The target is a nucleotidyltransferase family protein from an unclassified Flavobacterium.

Target sequence: MSSFGLSSNYITKINSVFHQYFNIDEVIIFGSRAKGNYRDNSDIDLAIKGKLIDLSTLQQIENKLEELYIPNFIDLIIFDKIENPHLVNHINRVGKQFYKKGKSY

Starting nanobody, numbered sequentially along the chain: QVQLVESGGGLVQAGGSLRLSCAASGRTSSIHVMGWFRQAPGKERDIVAAILPSSGSTYYADSVKGRFTISRDNAKNTVYLQMNSLKPEDTAVYYCNAAPYVLDFGTEGSSWGQGTQVTVSS

Every structure here is computed, and every verdict on binding comes from a prediction, not a measurement.

The first mutant changes Tyr59 to Trp in the nanobody's CDR2, and it is a better predicted binder than the start. The tyrosine lies against target Phe22, Lys51 and Leu52. Tryptophan keeps these neighbours and also reaches target Asn23, while binder Ala50 comes into contact with target Phe22. The larger ring probably covers this partly nonpolar patch more fully. This mutant becomes the working design.

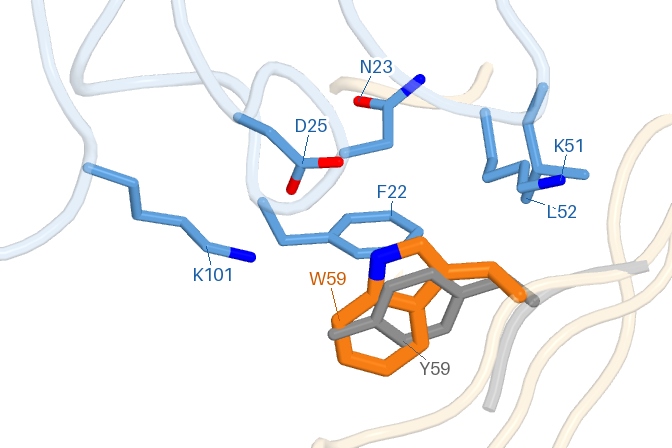
Tyr59 to Trp, with the old side chain gray, the new one orange, and target Phe22, Asn23, Lys51 and Leu52 blue. Dashes in these pictures mark polar contacts in a single prediction; the text goes by what most predictions agree on, which may be fewer bonds.

Reverting Trp59 to Tyr while changing Tyr101 to Leu in CDR3 is expected to reduce affinity. Leu101 rests against target Gln60, which Tyr101 only grazes, and Tyr59 forms a hydrogen bond to target Lys101. However, position 59 loses target Asn23, and binder Ala50 leaves target Phe22. Giving up the tryptophan is a plausible cause, although the leucine's effect cannot be separated from it. Neither mutation is kept.

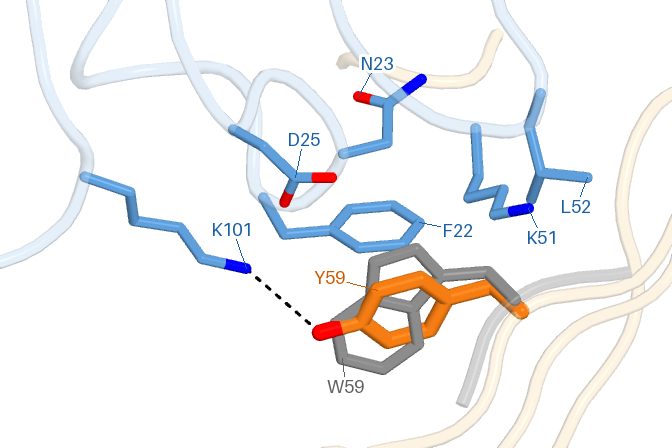
Trp59 to Tyr beside target Phe22, Asn23, Lys51, Leu52 and Lys101.

Two CDR2 mutations, Ser57 to Gln and Trp59 to Gln, give a much poorer predicted binder. Ser57 only brushes target Leu52, whereas Trp59 spans target Phe22, Asn23, Lys51 and Leu52. The mutant cannot be placed reliably on the target, so its contacts are unknown. A flexible amide may be a poor substitute for a broad aromatic face, but either mutation could contribute, and both are dropped.

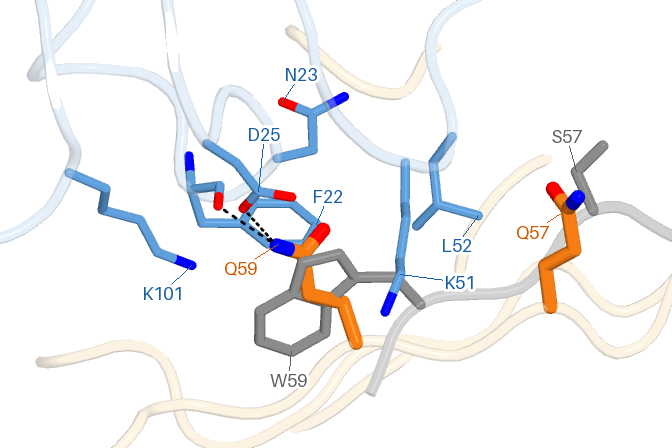
Trp59 to Gln and Ser57 to Gln, with target Phe22, Asn23, Lys51 and Leu52.

In CDR3, changing Val102 to Ser is expected to reduce affinity sharply. Valine touches the ring of target Phe22, and with serine the model finds no dependable binding arrangement. Serine is smaller and polar, so the likely cost is the loss of hydrophobic contact with that ring. The working design is unchanged.

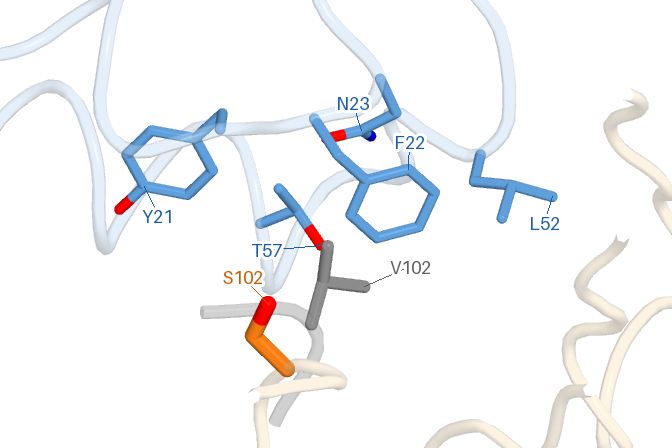
Val102 to Ser, laid onto the earlier design's pose, near target Tyr21, Phe22 and Leu52.

Changing Val102 to Met is expected to enhance affinity. Where valine meets only target Phe22, methionine also reaches target Tyr21, Asn23, Leu52 and Thr57. Binder Leu103 gains a backbone hydrogen bond to target Gln60, although binder Trp59 loses its contact with target Asn23. Together with the serine result, this suggests a space that valine fills incompletely and a long, flexible, nonpolar side chain fills well. Met102 joins Trp59 in the working design.

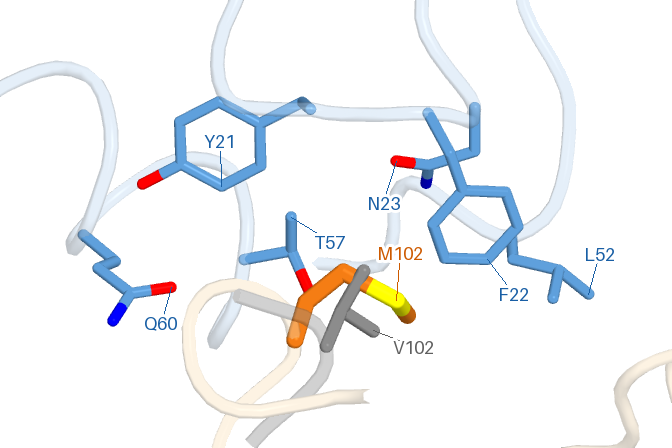
Val102 to Met among target Tyr21, Phe22, Asn23, Leu52, Thr57 and Gln60.

The next mutant, Leu52 to Phe in the binder's CDR2, is a much poorer predicted binder. Both chains happen to have leucine at position 52, and in the working design the two touch. With phenylalanine, no trustworthy complex emerges. Since the replacement is still hydrophobic, the difficulty may lie in its greater bulk or its flat, rigid shape. The leucine stays.

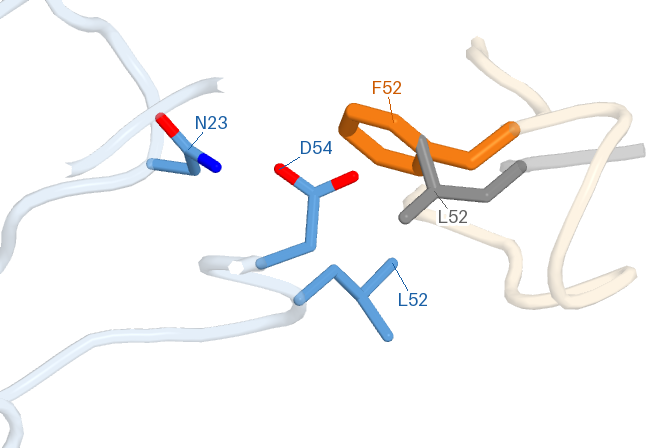
Binder Leu52 to Phe, with target Asn23, Leu52 and Asp54.

Mutating binder Leu52 to Pro also brings a large drop in predicted affinity and is not kept. The mutant's placement is too uncertain to show what becomes of the contact with target Leu52. Proline has a shorter reach than leucine, restricts the backbone and lacks an amide hydrogen, so it could both weaken that contact and distort CDR2.

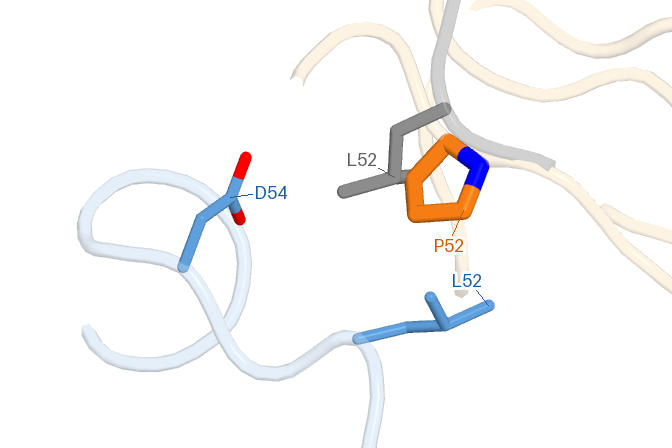
Binder Leu52 to Pro, laid onto the earlier design's pose, facing target Leu52 and Asp54.

Changing Tyr101 to Asn in CDR3 leaves predicted affinity about the same. Tyrosine scarcely reaches target Gln60, whereas asparagine sits against it and forms a hydrogen bond. An added hydrogen bond need not be a net gain, because both partners must give up bonds to water to make it, and that may be the case here. The working design retains Tyr101.

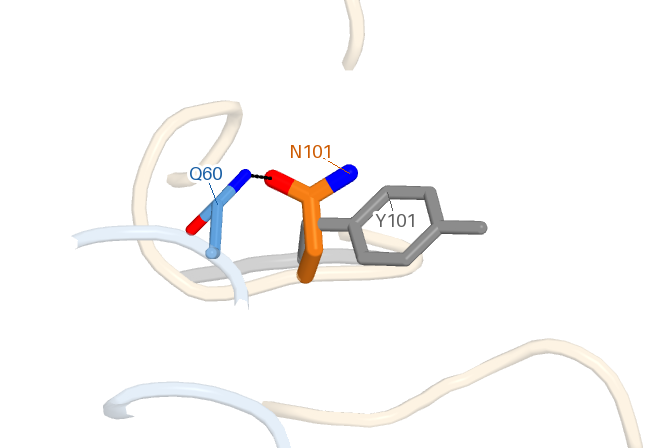
Tyr101 to Asn next to target Gln60.

A mutant carrying binder Leu52 to Glu is a far poorer predicted binder and is set aside. The model yields no reliable structure from which to read new contacts. In the working design's arrangement, glutamate would bring a negative charge against nonpolar target Leu52 and near target Asp54. Lost hydrophobic contact and charge repulsion are therefore both plausible.

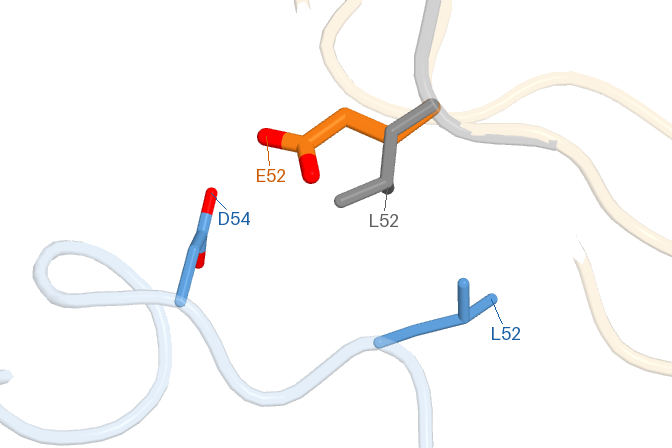
Binder Leu52 to Glu, laid onto the earlier design's pose, near target Leu52 and Asp54.

Combining Leu52 to Tyr with Ser57 to Asn in CDR2 is expected to reduce affinity greatly. Both original residues face target Leu52, the serine only marginally, and the mutant has no well-defined position on the target. The asparagine's share is unknown, but the result resembles that for phenylalanine, consistent with an aromatic ring fitting poorly at binder position 52. Neither mutation is carried forward.

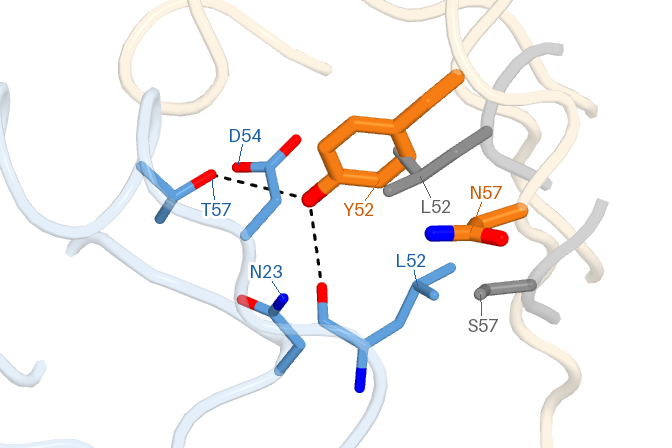
Binder Leu52 to Tyr and Ser57 to Asn, with target Asn23, Leu52, Asp54 and Thr57.

At the same binder positions, Leu52 to Gln with Ser57 to Met makes a much poorer predicted binder, and the pair is discarded. Again the complex is too uncertain to show what replaces the contacts with target Leu52. Methionine cannot be cleared of blame, but every mutant lacking binder Leu52 has fared badly, which suggests that leucine's size, shape and nonpolar character all matter.

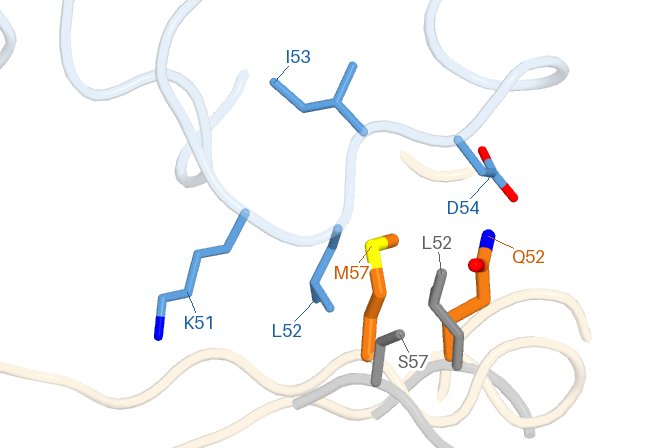
Binder Leu52 to Gln and Ser57 to Met, laid onto the earlier design's pose, along target Lys51, Leu52, Ile53 and Asp54.

Changing Val33 to Ile in CDR1 together with Ser57 to Glu in CDR2 is expected to enhance affinity. Valine has no steady target contact, but isoleucine, one carbon larger, reaches target Phe22. Glu57 replaces serine's glancing touch by lying against target Leu52 and hydrogen bonding to its backbone. Elsewhere, binder His32 gains a hydrogen bond to target Thr57, and binder Leu103 loses its backbone bond to target Gln60.

Both mutations make chemical sense: one adds nonpolar surface beside an aromatic ring, and the other offers a hydrogen bond acceptor on a longer arm. Neither is tested alone, so the gain belongs to the pair, and both enter the working design.

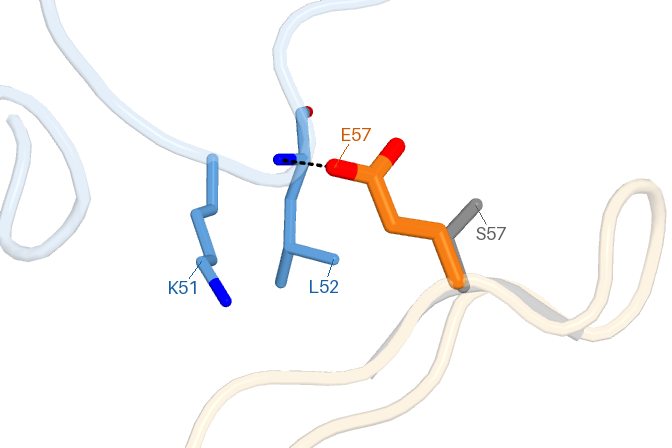
Ser57 to Glu beside target Lys51 and Leu52.

The mutant with Trp59 to Thr in CDR2 and Leu103 to Glu in CDR3 is a poorer predicted binder. Thr59 touches target Lys51 and Leu52 but misses Phe22. Leu103 lies against target Gln20, Tyr21, Gln60 and Lys64; glutamate keeps all but Gln60 and forms a salt bridge with Lys64. Binder His32 switches its hydrogen bond from target Thr57 to Asp54, and binder Glu57 loses its bond to the target backbone. The salt bridge apparently does not repay these combined losses, and the working design stands.

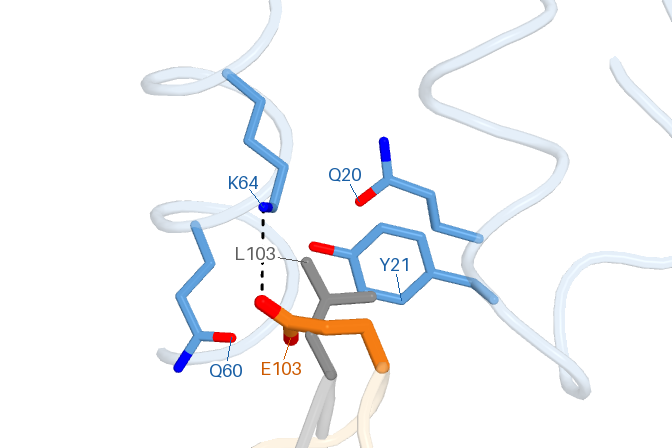
Leu103 to Glu among target Gln20, Tyr21, Gln60 and Lys64.

Pairing His32 to Arg in CDR1 with Leu103 to Ala in CDR3 is expected to reduce affinity severely. Histidine's hydrogen bond to target Thr57 disappears, and arginine finds no lasting partner. Alanine still touches target Tyr21 but falls short of Gln20, Gln60 and Lys64. Each mutation removes interactions without supplying new ones, so both may contribute, and neither is retained.

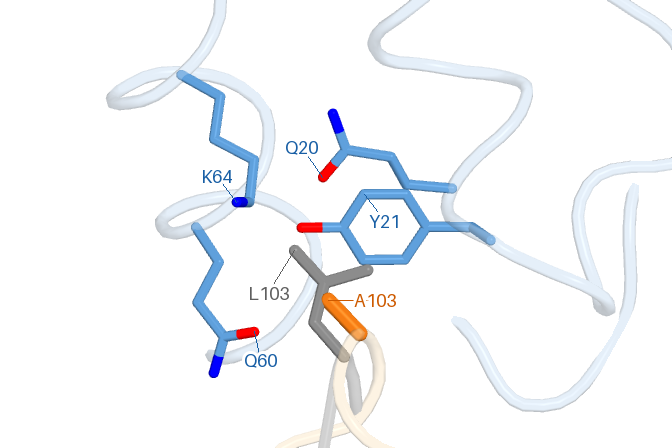
Leu103 to Ala, with target Gln20, Tyr21, Gln60 and Lys64.

Within CDR3, Leu103 to Thr plus Phe105 to Met gives a poorer predicted binder. Threonine stays against target Gln20 and Tyr21, trades packing against Gln60 for a hydrogen bond, and loses Lys64. Met105 contacts target Phe22, as the phenylalanine does. The cost could come from the shorter reach at position 103, the loss of an aromatic partner for target Phe22, or both. Leu103 and Phe105 remain.

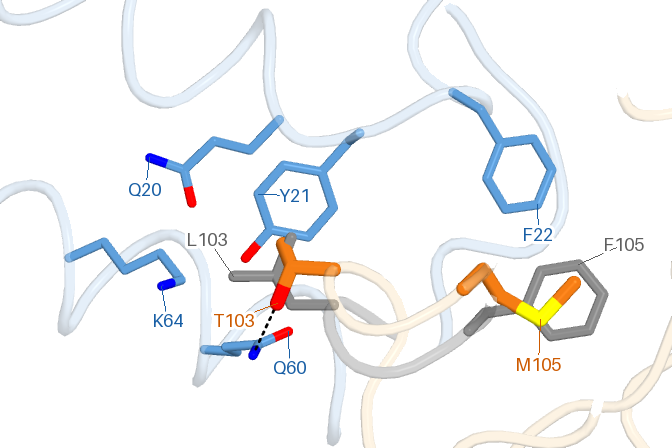
Leu103 to Thr and Phe105 to Met, near target Gln20, Tyr21, Phe22, Gln60 and Lys64.

Another CDR3 pair, Tyr101 to Met and Phe105 to Tyr, lowers predicted affinity steeply and is not adopted. In the working design, Tyr101 skims target Gln60 and Phe105 rests on target Phe22; the mutant cannot be positioned with confidence. Because position 101 tolerates asparagine, one possibility is that the added hydroxyl at 105 is hard to accommodate. No single mutation tests this, and there are no reliable contacts to confirm it.

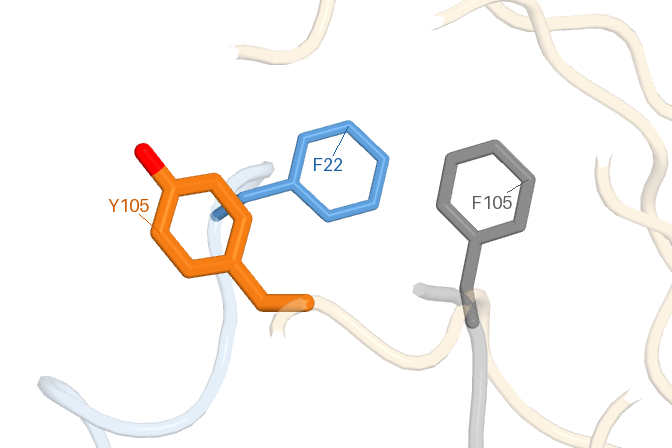
Phe105 to Tyr, laid onto the earlier design's pose, beside target Phe22.

Changing Ile33 to Tyr in CDR1 produces a much poorer predicted binder. Tyrosine leaves target Phe22, lies against target Asp54 and hydrogen bonds to both Asp54 and Thr57, while binder His32 loses its own bond to target Thr57. The ring seems too large for the place isoleucine occupies, and its new polar bonds apparently do not compensate for what it displaces. The working design keeps Ile33.

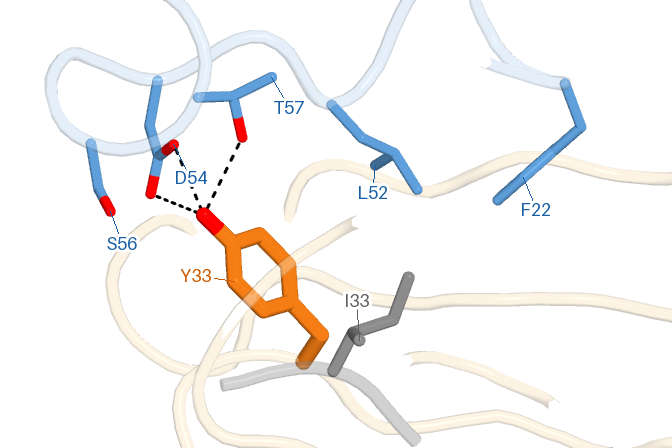
Ile33 to Tyr, with target Phe22, Leu52, Asp54, Ser56 and Thr57.

With Tyr101 to Asp in CDR3, expected affinity is essentially unchanged. Aspartate turns a faint contact with target Gln60 into a hydrogen bond, much as asparagine does, again without a clear benefit. This position appears to contribute little whether it holds tyrosine or a small polar residue, and Tyr101 stays.

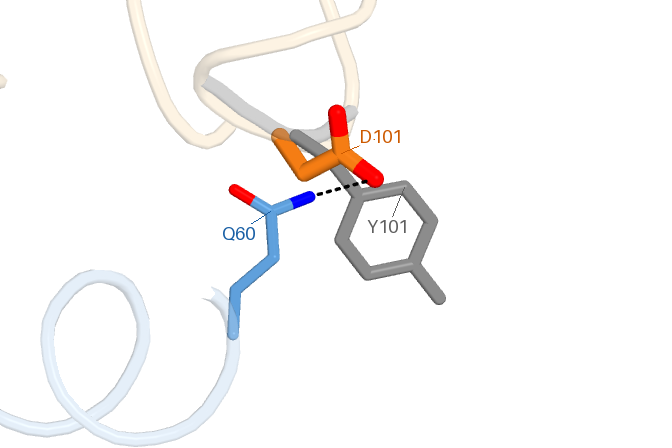
Tyr101 to Asp next to target Gln60.

Mutating Trp59 to Glu in CDR2 is expected to reduce affinity greatly, so the tryptophan is retained. In the current working design it touches target Phe22 and Leu52. Glutamate contacts target Lys51 and Leu52 but loses Phe22, and no salt bridge appears despite the nearby lysine. This single mutation supports the inference from earlier mutants that position 59 benefits from a broad aromatic surface against target Phe22.

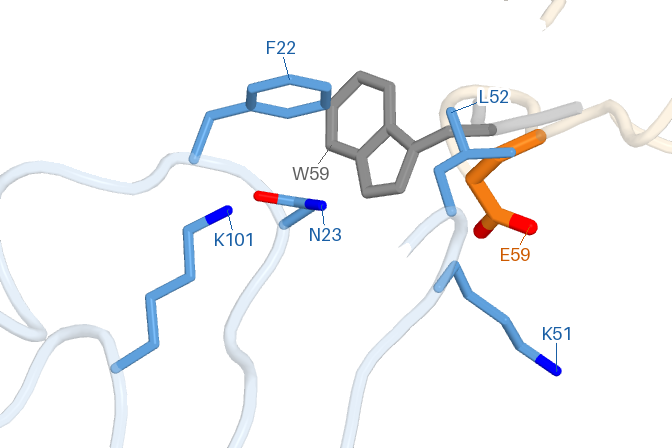
Trp59 to Glu beside target Phe22, Asn23, Lys51, Leu52 and Lys101.

The best design overall carries Val33 to Ile, Ser57 to Glu, Tyr59 to Trp and Val102 to Met. It is a far better predicted binder than the starting nanobody, and its interface is modelled with confidence.

Final sequence: QVQLVESGGGLVQAGGSLRLSCAASGRTSSIHIMGWFRQAPGKERDIVAAILPSSGETWYADSVKGRFTISRDNAKNTVYLQMNSLKPEDTAVYYCNAAPYMLDFGTEGSSWGQGTQVTVSS

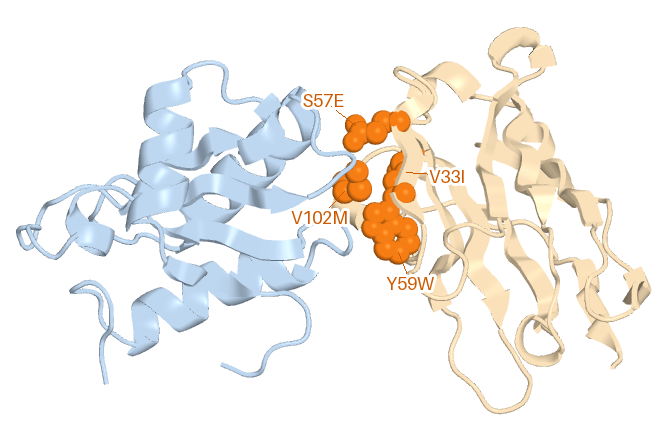
The whole final complex, with the target pale blue, the binder pale orange and the side chains that differ from the start as orange spheres.

Against this target, the predictions favor a closely fitted nonpolar surface around target Phe22 and Leu52. Binder Ile33, framework Ile47, Trp59, Met102 and Phe105 gather around the phenylalanine, while binder Leu52, Glu57, Trp59 and Met102 meet the leucine. The clearest preferences, each supported by single mutations, are a large aromatic at binder position 59, a long, flexible hydrophobic residue at 102, leucine at 52, and isoleucine over tyrosine at 33.

Paired mutations give more tentative support to binder Leu103 across target Gln20, Tyr21, Gln60 and Lys64, and to phenylalanine at binder position 105. The same caution applies to the hydrogen bonds from binder His32 to target Thr57 and from binder Glu57 to the backbone of target Leu52. Binder position 101 accepts tyrosine, asparagine or aspartate about equally.

The predictions disfavor small or polar replacements at binder positions 59 and 102, aromatic rings at 33 and 52, and proline or a negative charge at 52. They also weigh against trading nonpolar contact for a hydrogen bond or salt bridge: each improvement here preserves the cluster around target Phe22 and adds to it.